The target is bacterial D-glycero-alpha-D-manno-heptose-1,7-bisphosphate 7-phosphatase.

Target sequence: MRKAVFFDRDGVLNVDKGYLSRIEDFEWIDGAKEAVAWLTKEGYDVVVVTNQSGVARGYYTEEDVRRLHDWMCRQIEEDGGKVMAVYYCPYLEGAPVKAYDKKSDWRKPAPGMILQA

Starting minibinder: QKPKFRATIIYFDDDDDVVIIIDRLRDGNLLKAAKLVVRIARGEEPTDEEIEEIEDGLEEIIELSADDDDQ

A model of the two together, with the target as the first chain:
Amino acid sequence: MRKAVFFDRDGVLNVDKGYLSRIEDFEWIDGAKEAVAWLTKEGYDVVVVTNQSGVARGYYTEEDVRRLHDWMCRQIEEDGGKVMAVYYCPYLEGAPVKAYDKKSDWRKPAPGMILQA
Amino acid sequence: QKPKFRATIIYFDDDDDVVIIIDRLRDGNLLKAAKLVVRIARGEEPTDEEIEEIEDGLEEIIELSADDDDQ
Repeated sequence: MRKAVFFDRDGVLNVDKGYLSRIEDFEWIDGAKEAVAWLTKEGYDVVVVTNQSGVARGYYTEEDVRRLHDWMCRQIEEDGGKVMAVYYCPYLEGAPVKAYDKKSDWRKPAPGMILQA
Repeated sequence: QKPKFRATIIYFDDDDDVVIIIDRLRDGNLLKAAKLVVRIARGEEPTDEEIEEIEDGLEEIIELSADDDDQ
């Protein structure tokens, strides 16, 4: 085996503030970095999966999302944790930004996807 | 007020492969939630107090199935 933990981001790792995009607005959920560090020590691969429909709504860009996630992962590494990967979905069915107007179902990570991550 | 988090444990065949999903934390500390879920995944019995913290999550955790192949 392989042992993996998948975390949602908003409301699990960070306090959910609605369309969070800026580092200065990011607030850690109590115990979040410690959980990732502990799970890493216990031999778990930690993966973050999050919907980021703010991109589809035009509130921020994928570059903003990646910048925030890079920062987030570095903060976690400072506490001894390691995030193997962060997967995000920038789409929303009916979105104002046409490039992101797609149906998405990130809730169904297949085992092959989990093993590849 | 009782459920503090939601988690799912997926067991894969005989190889002890395991995937844990934690996708809602309503209250409390994520480290404590993670430790409890890992203990349950290892086969430990939760205390009555621990069961009260995750009763909704325990129902989802007890759903022991291989991947959902409906996709």

All structures and binding effects here are model predictions, and experiments might show something different.

## Step 1: Asn29 and Leu31

Q: What does N29Y/L31M do at the start of the binder's first helix?

A: It is predicted to destabilize the complex severely, and the model cannot place the binder reliably. In the parent, the starting design, loop residue Asn29 hydrogen-bonds to the target's Asp30, while Leu31 rests against the target's Glu34, Ala35 and Trp38. Tyrosine may be too large to reproduce the short polar link, and methionine is more flexible than leucine. Either could be responsible, and neither is kept.

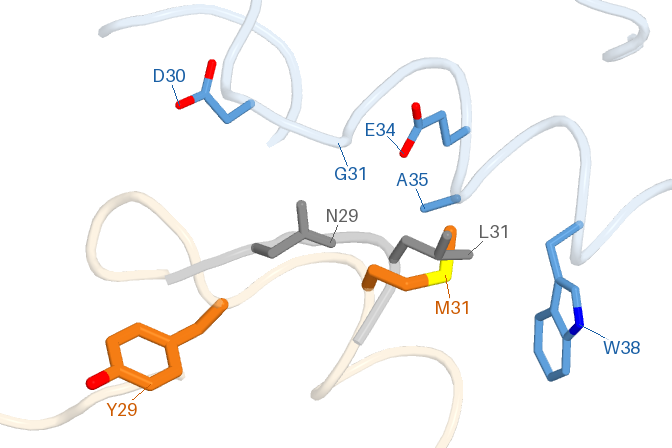
N29Y/L31M near target Asp30, Glu34, Ala35 and Trp38, with old side chains in gray, new ones in orange and target residues in blue. Only one of the repeated predictions is pictured each time, with dashes for its possible hydrogen bonds; the text counts only contacts that most of the models share.

## Step 2: Ile20 and Arg42

Q: How does the binder fare with I20D/R42L, which adds a charge to its second strand and removes one from its first helix?

A: It underperforms badly in silico, with no trustworthy bound arrangement. The parent's Ile20 pairs through its backbone with target Ala4 and Phe6, and its side chain lies against target Val5 and Tyr44. Aspartate would put a charge in this nonpolar setting, and it forms strands poorly. Leucine, meanwhile, cannot make the salt bridge from binder Arg42 to target Glu42. Both are plausible causes, and the parent stays.

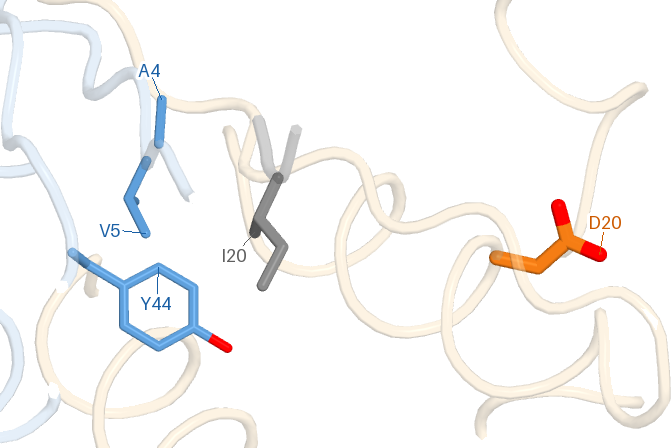
I20D, with the variant laid onto the parent's pose, beside target Ala4, Val5 and Tyr44.

## Step 3: Ile22 and Lys35

Q: What follows from I22Y/K35N, in the binder's second strand and first helix?

A: The pair is expected to reduce affinity sharply and is discarded. In the parent, Ile22 makes backbone hydrogen bonds to target Phe6 and Asp8 and nestles against target Phe7, while Lys35 lies along target Trp38. Tyrosine might crowd the strand pairing, and asparagine lacks the long aliphatic stem that lysine can lay on an aromatic ring. The variant's placement is too uncertain to test either idea.

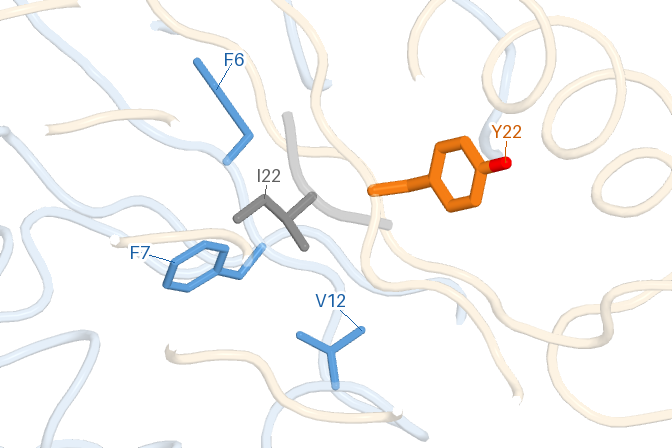
I22Y with target Phe6, Phe7 and Val12.

## Step 4: Phe12

Q: What happens when F12G removes a side chain from the binder's first strand?

A: The substitution is predicted to be harmless, though no improvement. Neither phenylalanine nor glycine holds a consistent contact with the target here, which probably explains why so large a chemical change matters so little. The parent keeps Phe12.

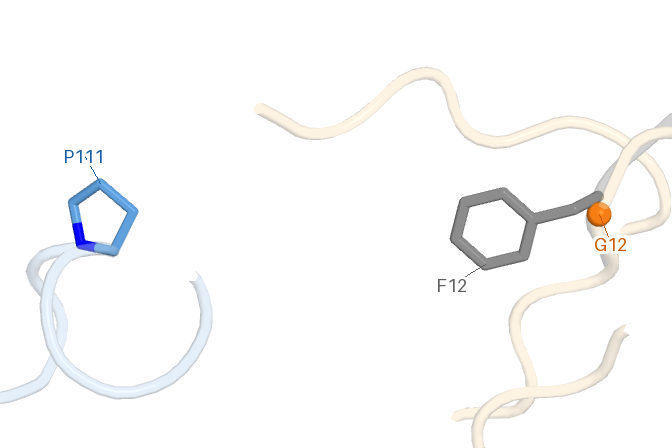
F12G near target Pro111.

## Step 5: Val18 and Lys32

Q: What is the effect of V18P/K32P, a proline in both the binder's second strand and its first helix?

A: Predicted affinity is essentially unchanged. Val18 pairs through its backbone with target Arg2 and Ala4, whereas proline, which has no amide hydrogen to donate, only grazes Ala4. Binder Asp17 exchanges its hydrogen bond to the backbone of target Arg2 for contact with target Lys3, and binder Asn29 loses its hydrogen bond to target Asp30. Position 32 stays clear of the target.

This end of the strand pairing seems able to fray at little cost. Neither proline is carried forward.

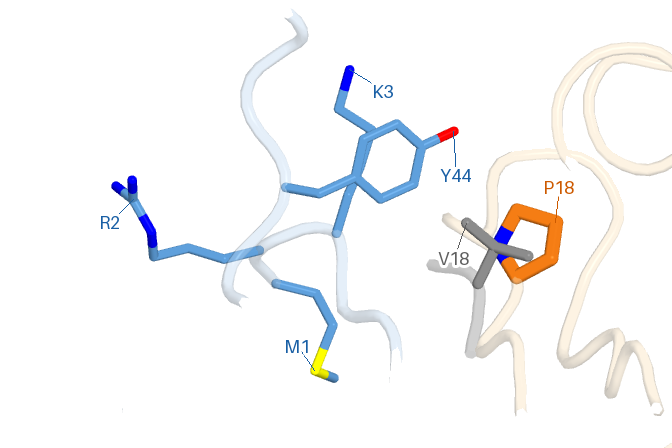
V18P beside target Met1, Arg2, Lys3 and Tyr44.

## Step 6: Asp23 and Leu31

Q: How does D23R/L31I, a charge reversal in the binder's second strand plus an isomer swap in its first helix, compare with the parent?

A: It is predicted to be harmful and is dropped. Arg23 only brushes target Asp8 and Val12, as Asp23 does, so the positive charge finds no salt bridge. Ile31 meets the same target residues as Leu31. Elsewhere, binder Leu25 gains a backbone hydrogen bond to target Gly11, but binder Asn29 no longer sits snugly against target Asp30. Isoleucine's weaker preference for helices might contribute, though the contacts give no clear explanation.

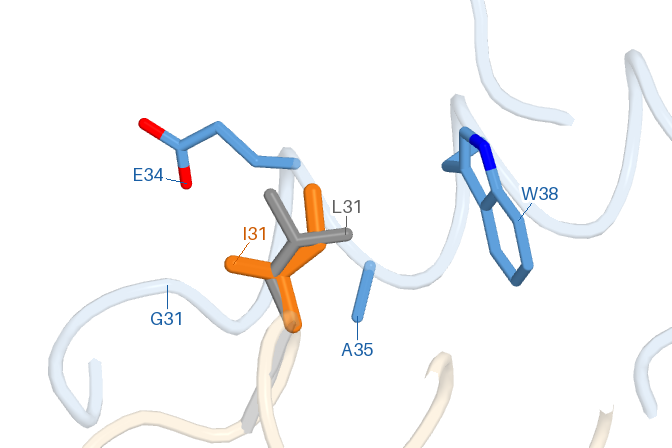
L31I with target Gly31, Glu34, Ala35 and Trp38.

## Step 7: Asp69

Q: What does D69L do in the binder's third helix, near its C-terminus?

A: It is predicted to be neutral. Neither the acidic nor the nonpolar side chain engages the target in any lasting way, so the interface appears indifferent to the choice. The parent is unchanged.

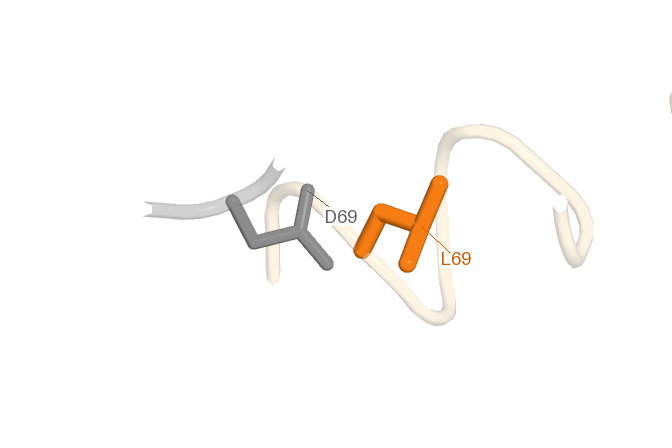
D69L, with the parent laid onto the new pose and no target residue near enough to draw.

## Step 8: Phe12 and Leu25

Q: What comes of F12T/L25K, which makes the binder's first and second strands more polar?

A: The combination is predicted to destabilize the complex and is not kept. Thr12, like Phe12, has no regular partner on the target. Leu25 lightly touches target Gly11, Val12 and Ile29, but Lys25 leaves this patch, and binder Arg24 takes up contact with it instead. Binder Ile22 loses its backbone bond to target Asp8, and binder Asn29 its close fit against target Asp30.

Since glycine is tolerated at position 12, the likelier cause is lysine, whose charge would suit this nonpolar patch poorly. The two substitutions are not tested separately, however.

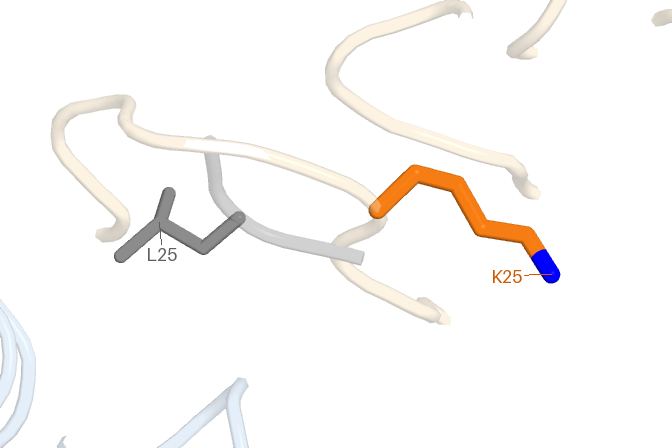
L25K, with the parent laid onto the new pose and no target residue close enough to show.

## Step 9: Ile21 and Leu30

Q: How does the complex respond to I21Y/L30W, placing aromatic rings in the binder's second strand and first helix?

A: A large loss of affinity is expected, and the model finds no dependable way to seat the binder. The parent's Ile21 makes only glancing contact with target Phe6. Leu30, however, is enclosed by target Phe7, Val12, Ala32 and Ala35, and its backbone bonds to target Asp30. Tryptophan may well overfill that pocket, although Tyr21 could share the blame. Both are rejected.

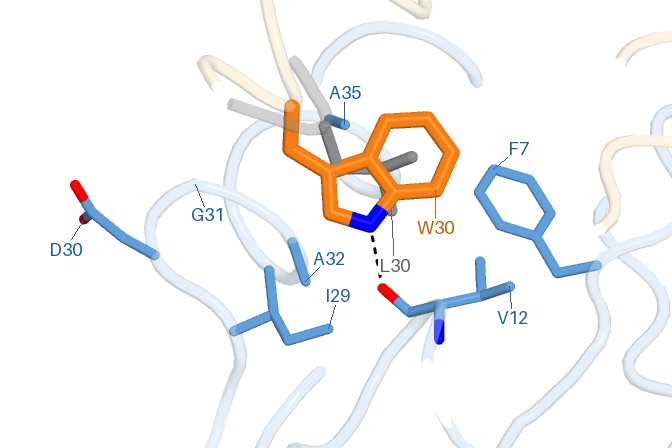
L30W among target Phe7, Val12, Ile29, Asp30, Ala32 and Ala35.

## Step 10: Leu25

Q: What does L25V alone do at the end of the binder's second strand?

A: It underperforms the parent in silico. Valine settles against target Val12 more firmly than leucine does, but gives up the light contacts with target Gly11 and Ile29. Binder Asn29 again loosens against target Asp30. A short side chain that branches next to the backbone may reach Val12 only by shifting the neighboring loop. Leu25 stays.

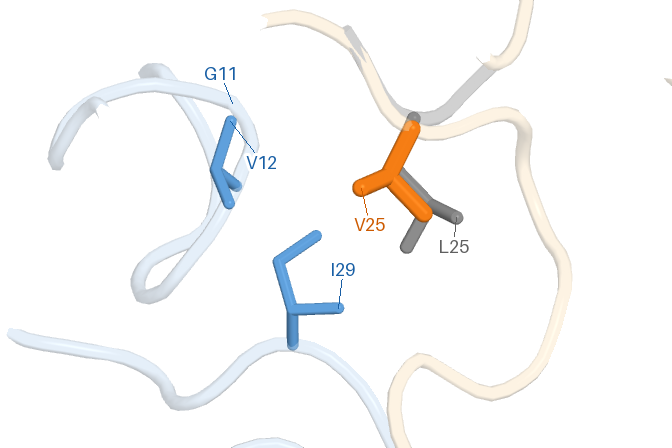
L25V facing target Gly11, Val12 and Ile29.

## Step 11: Ile22

Q: What is the result of trimming one carbon from the binder's second strand with I22V?

A: The change is predicted to be harmless but brings no gain. Valine preserves the backbone bonds to target Phe6 and Asp8 and the side-chain contact with target Phe7. Both residues are nonpolar, beta-branched and comfortable in strands, which is probably what this position needs. The parent retains isoleucine.

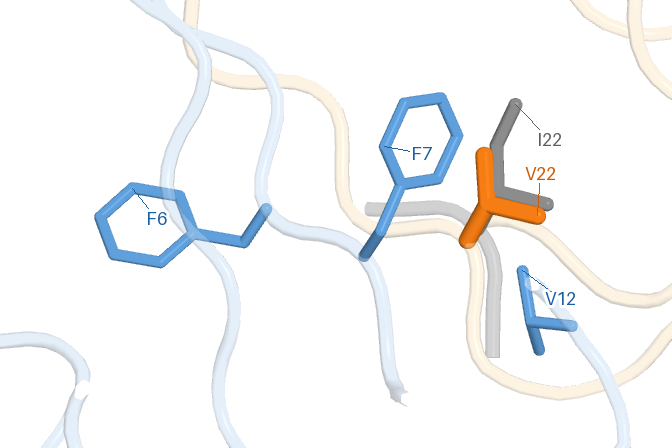
I22V next to target Phe6, Phe7 and Val12.

## Step 12: Leu25 and Asp69

Q: How does L25M/D69L fare, altering the binder's second strand and third helix together?

A: It is expected to enhance affinity, and it becomes the new parent. Where leucine only skims the surface, Met25 forms a backbone hydrogen bond with target Gly11 and leans on target Val12. Leu69 remains away from the target, and binder Phe12 picks up contact with target Leu115.

D69L alone is neutral in step 7, so methionine probably supplies the gain. Its flexible, unbranched side chain may fit the patch more easily. The Gly11 bond is unlikely to be the whole reason, since it also appears in the step 6 variant.

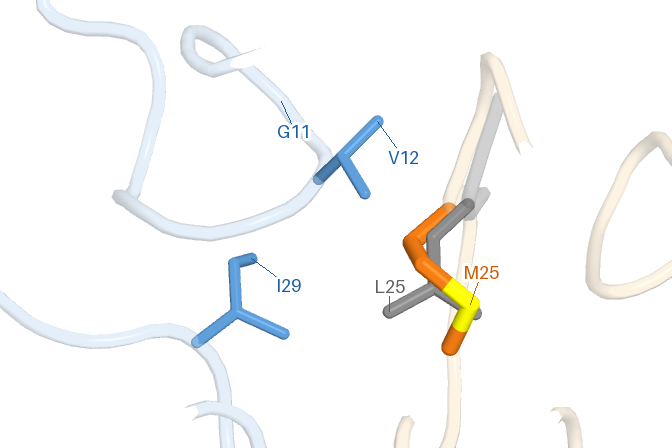
L25M alongside target Gly11, Val12 and Ile29.

## Step 13: Glu59

Q: What does E59Y do in the third strand of the new parent?

A: It is predicted to be helpful and is carried forward. Neither Glu59 nor Tyr59 has a persistent contact with the target. Elsewhere, binder Ile22 gains contact with target Val5, while binder Phe12 eases away from target Pro111 and binder Ala34 from target Leu39. These shifts do not explain the gain. Tyrosine favors strands more than glutamate does, so it may act by steadying the binder's own fold.

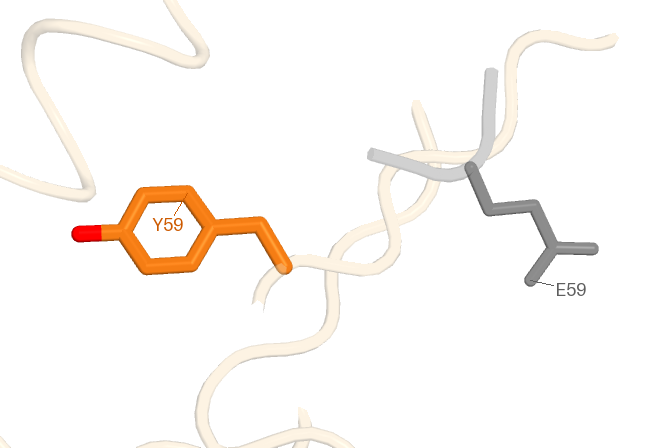
E59Y, with the parent laid onto the new pose and no target residue within drawing range.

## Step 14: Val18 and Met25

Q: What happens with V18P/M25L, near opposite ends of the binder's second strand?

A: The variant performs about as well as the parent in silico, and is not adopted. Pro18 again gives up the backbone pairing with target Arg2 and Ala4, and binder Asp17 moves from target Arg2 to Lys3. Leu25 loses the Gly11 bond and the contact that Met25 makes with target Ile29 in this parent. Binder Ile22 also loses its bond to target Asp8.

Binder Arg24 may compensate, as it now bonds to the backbone of target Gly11 and rests on target Val12, though a similar move does not rescue step 8. Methionine's advantage therefore seems to depend on context.

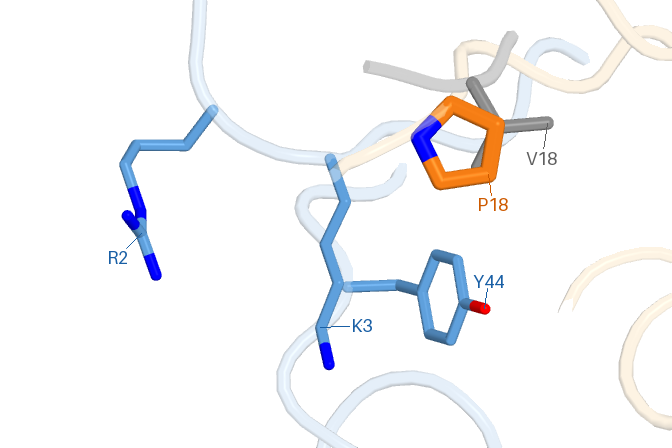
V18P close to target Arg2, Lys3 and Tyr44.

## Step 15: Ala34 and Glu53

Q: What is the effect of A34V/E53L, in the binder's first and second helices?

A: The pair is predicted to stabilize the complex, and the variant becomes the parent. Ala34 only just reaches target Ala35, Trp38 and Leu39. Val34 presses against all of them and also meets target Phe7, although binder Ile20 loses contact with target Tyr44. Position 53 does not engage the target before or after.

Valine's extra methyl groups plausibly fill a nonpolar gap between the target's strand and helix. An indirect contribution from Leu53 cannot be excluded.

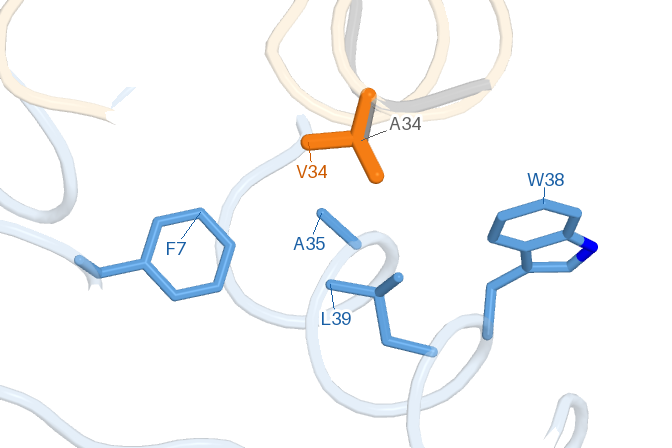
A34V among target Phe7, Ala35, Trp38 and Leu39.

## Step 16: Met25 and Leu30

Q: How does M25A/L30I, in the binder's second strand and first helix, compare with this parent?

A: It is expected to reduce affinity and is set aside. Ala25 keeps the backbone bond to target Gly11 and touches target Val12 in place of Ile29. Ile30 keeps its backbone bond to target Asp30 and its contact with Ala32, but trades target Phe7, Val12 and Ala35 for Ile29. Binder Val34 also loses target Phe7, and binder Asn29 its hydrogen bond to Asp30, while binder Ile20 regains target Tyr44.

Isoleucine branches closer to the backbone and seems to reach less deeply into the pocket than leucine. The smaller side chain at position 25 may add to the loss.

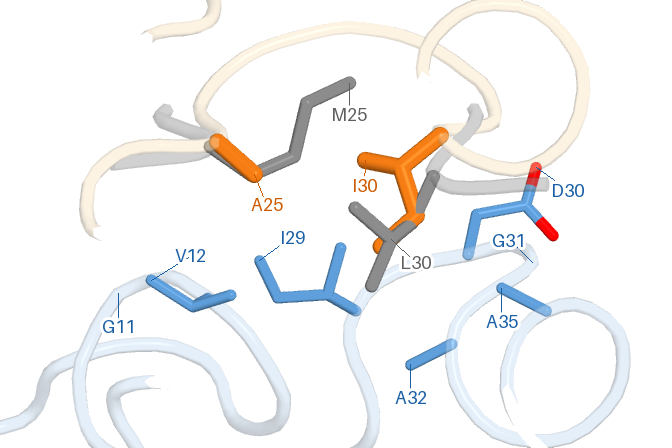
M25A/L30I with target Phe7, Gly11, Val12, Ile29, Ala32 and Ala35.

## The resulting design

The best design overall comes from step 15 and carries L25M/A34V/E53L/E59Y/D69L. It far outperforms the starting design in silico, and its interface is predicted with confidence.

Final sequence: QKPKFRATIIYFDDDDDVVIIIDRMRDGNLLKAVKLVVRIARGEEPTDEEIELIEDGLYEIIELSADDLDQ

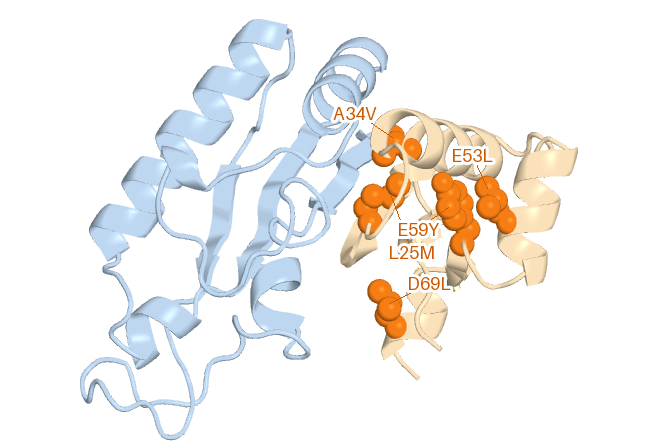
The whole final complex, with the target in pale blue, the binder in pale orange and side chains that differ from the start as orange spheres.

## What this target wants

The predictions favor a binder strand that pairs with the target from Arg2 to Asp8. Binder Ile20 and Ile22 form its center, where nonpolar, beta-branched side chains cover target Val5 and Phe7. Valine serves equally well at position 22, and the Val18 end tolerates proline. At position 25, facing target Gly11, Val12 and Ile29, methionine is preferred, though leucine can match it in some contexts.

Beside that strand, the predictions favor a helix with well-fitted aliphatic side chains. Binder Leu30 fills the pocket by target Phe7 and Val12, and Val34 bridges target Phe7 and Leu39. Binder Leu31, Lys35 and Val38 surround target Trp38. At the edges, binder Asn29 hydrogen-bonds to target Asp30, and binder Arg42 forms a salt bridge with target Glu42. Away from the interface, tyrosine is favored at binder position 59.

The predictions argue against valine at binder position 25. They also caution against aspartate at 20, tyrosine at 22 or 29, lysine at 25, and tryptophan or isoleucine at 30, although each of these is seen only alongside another substitution.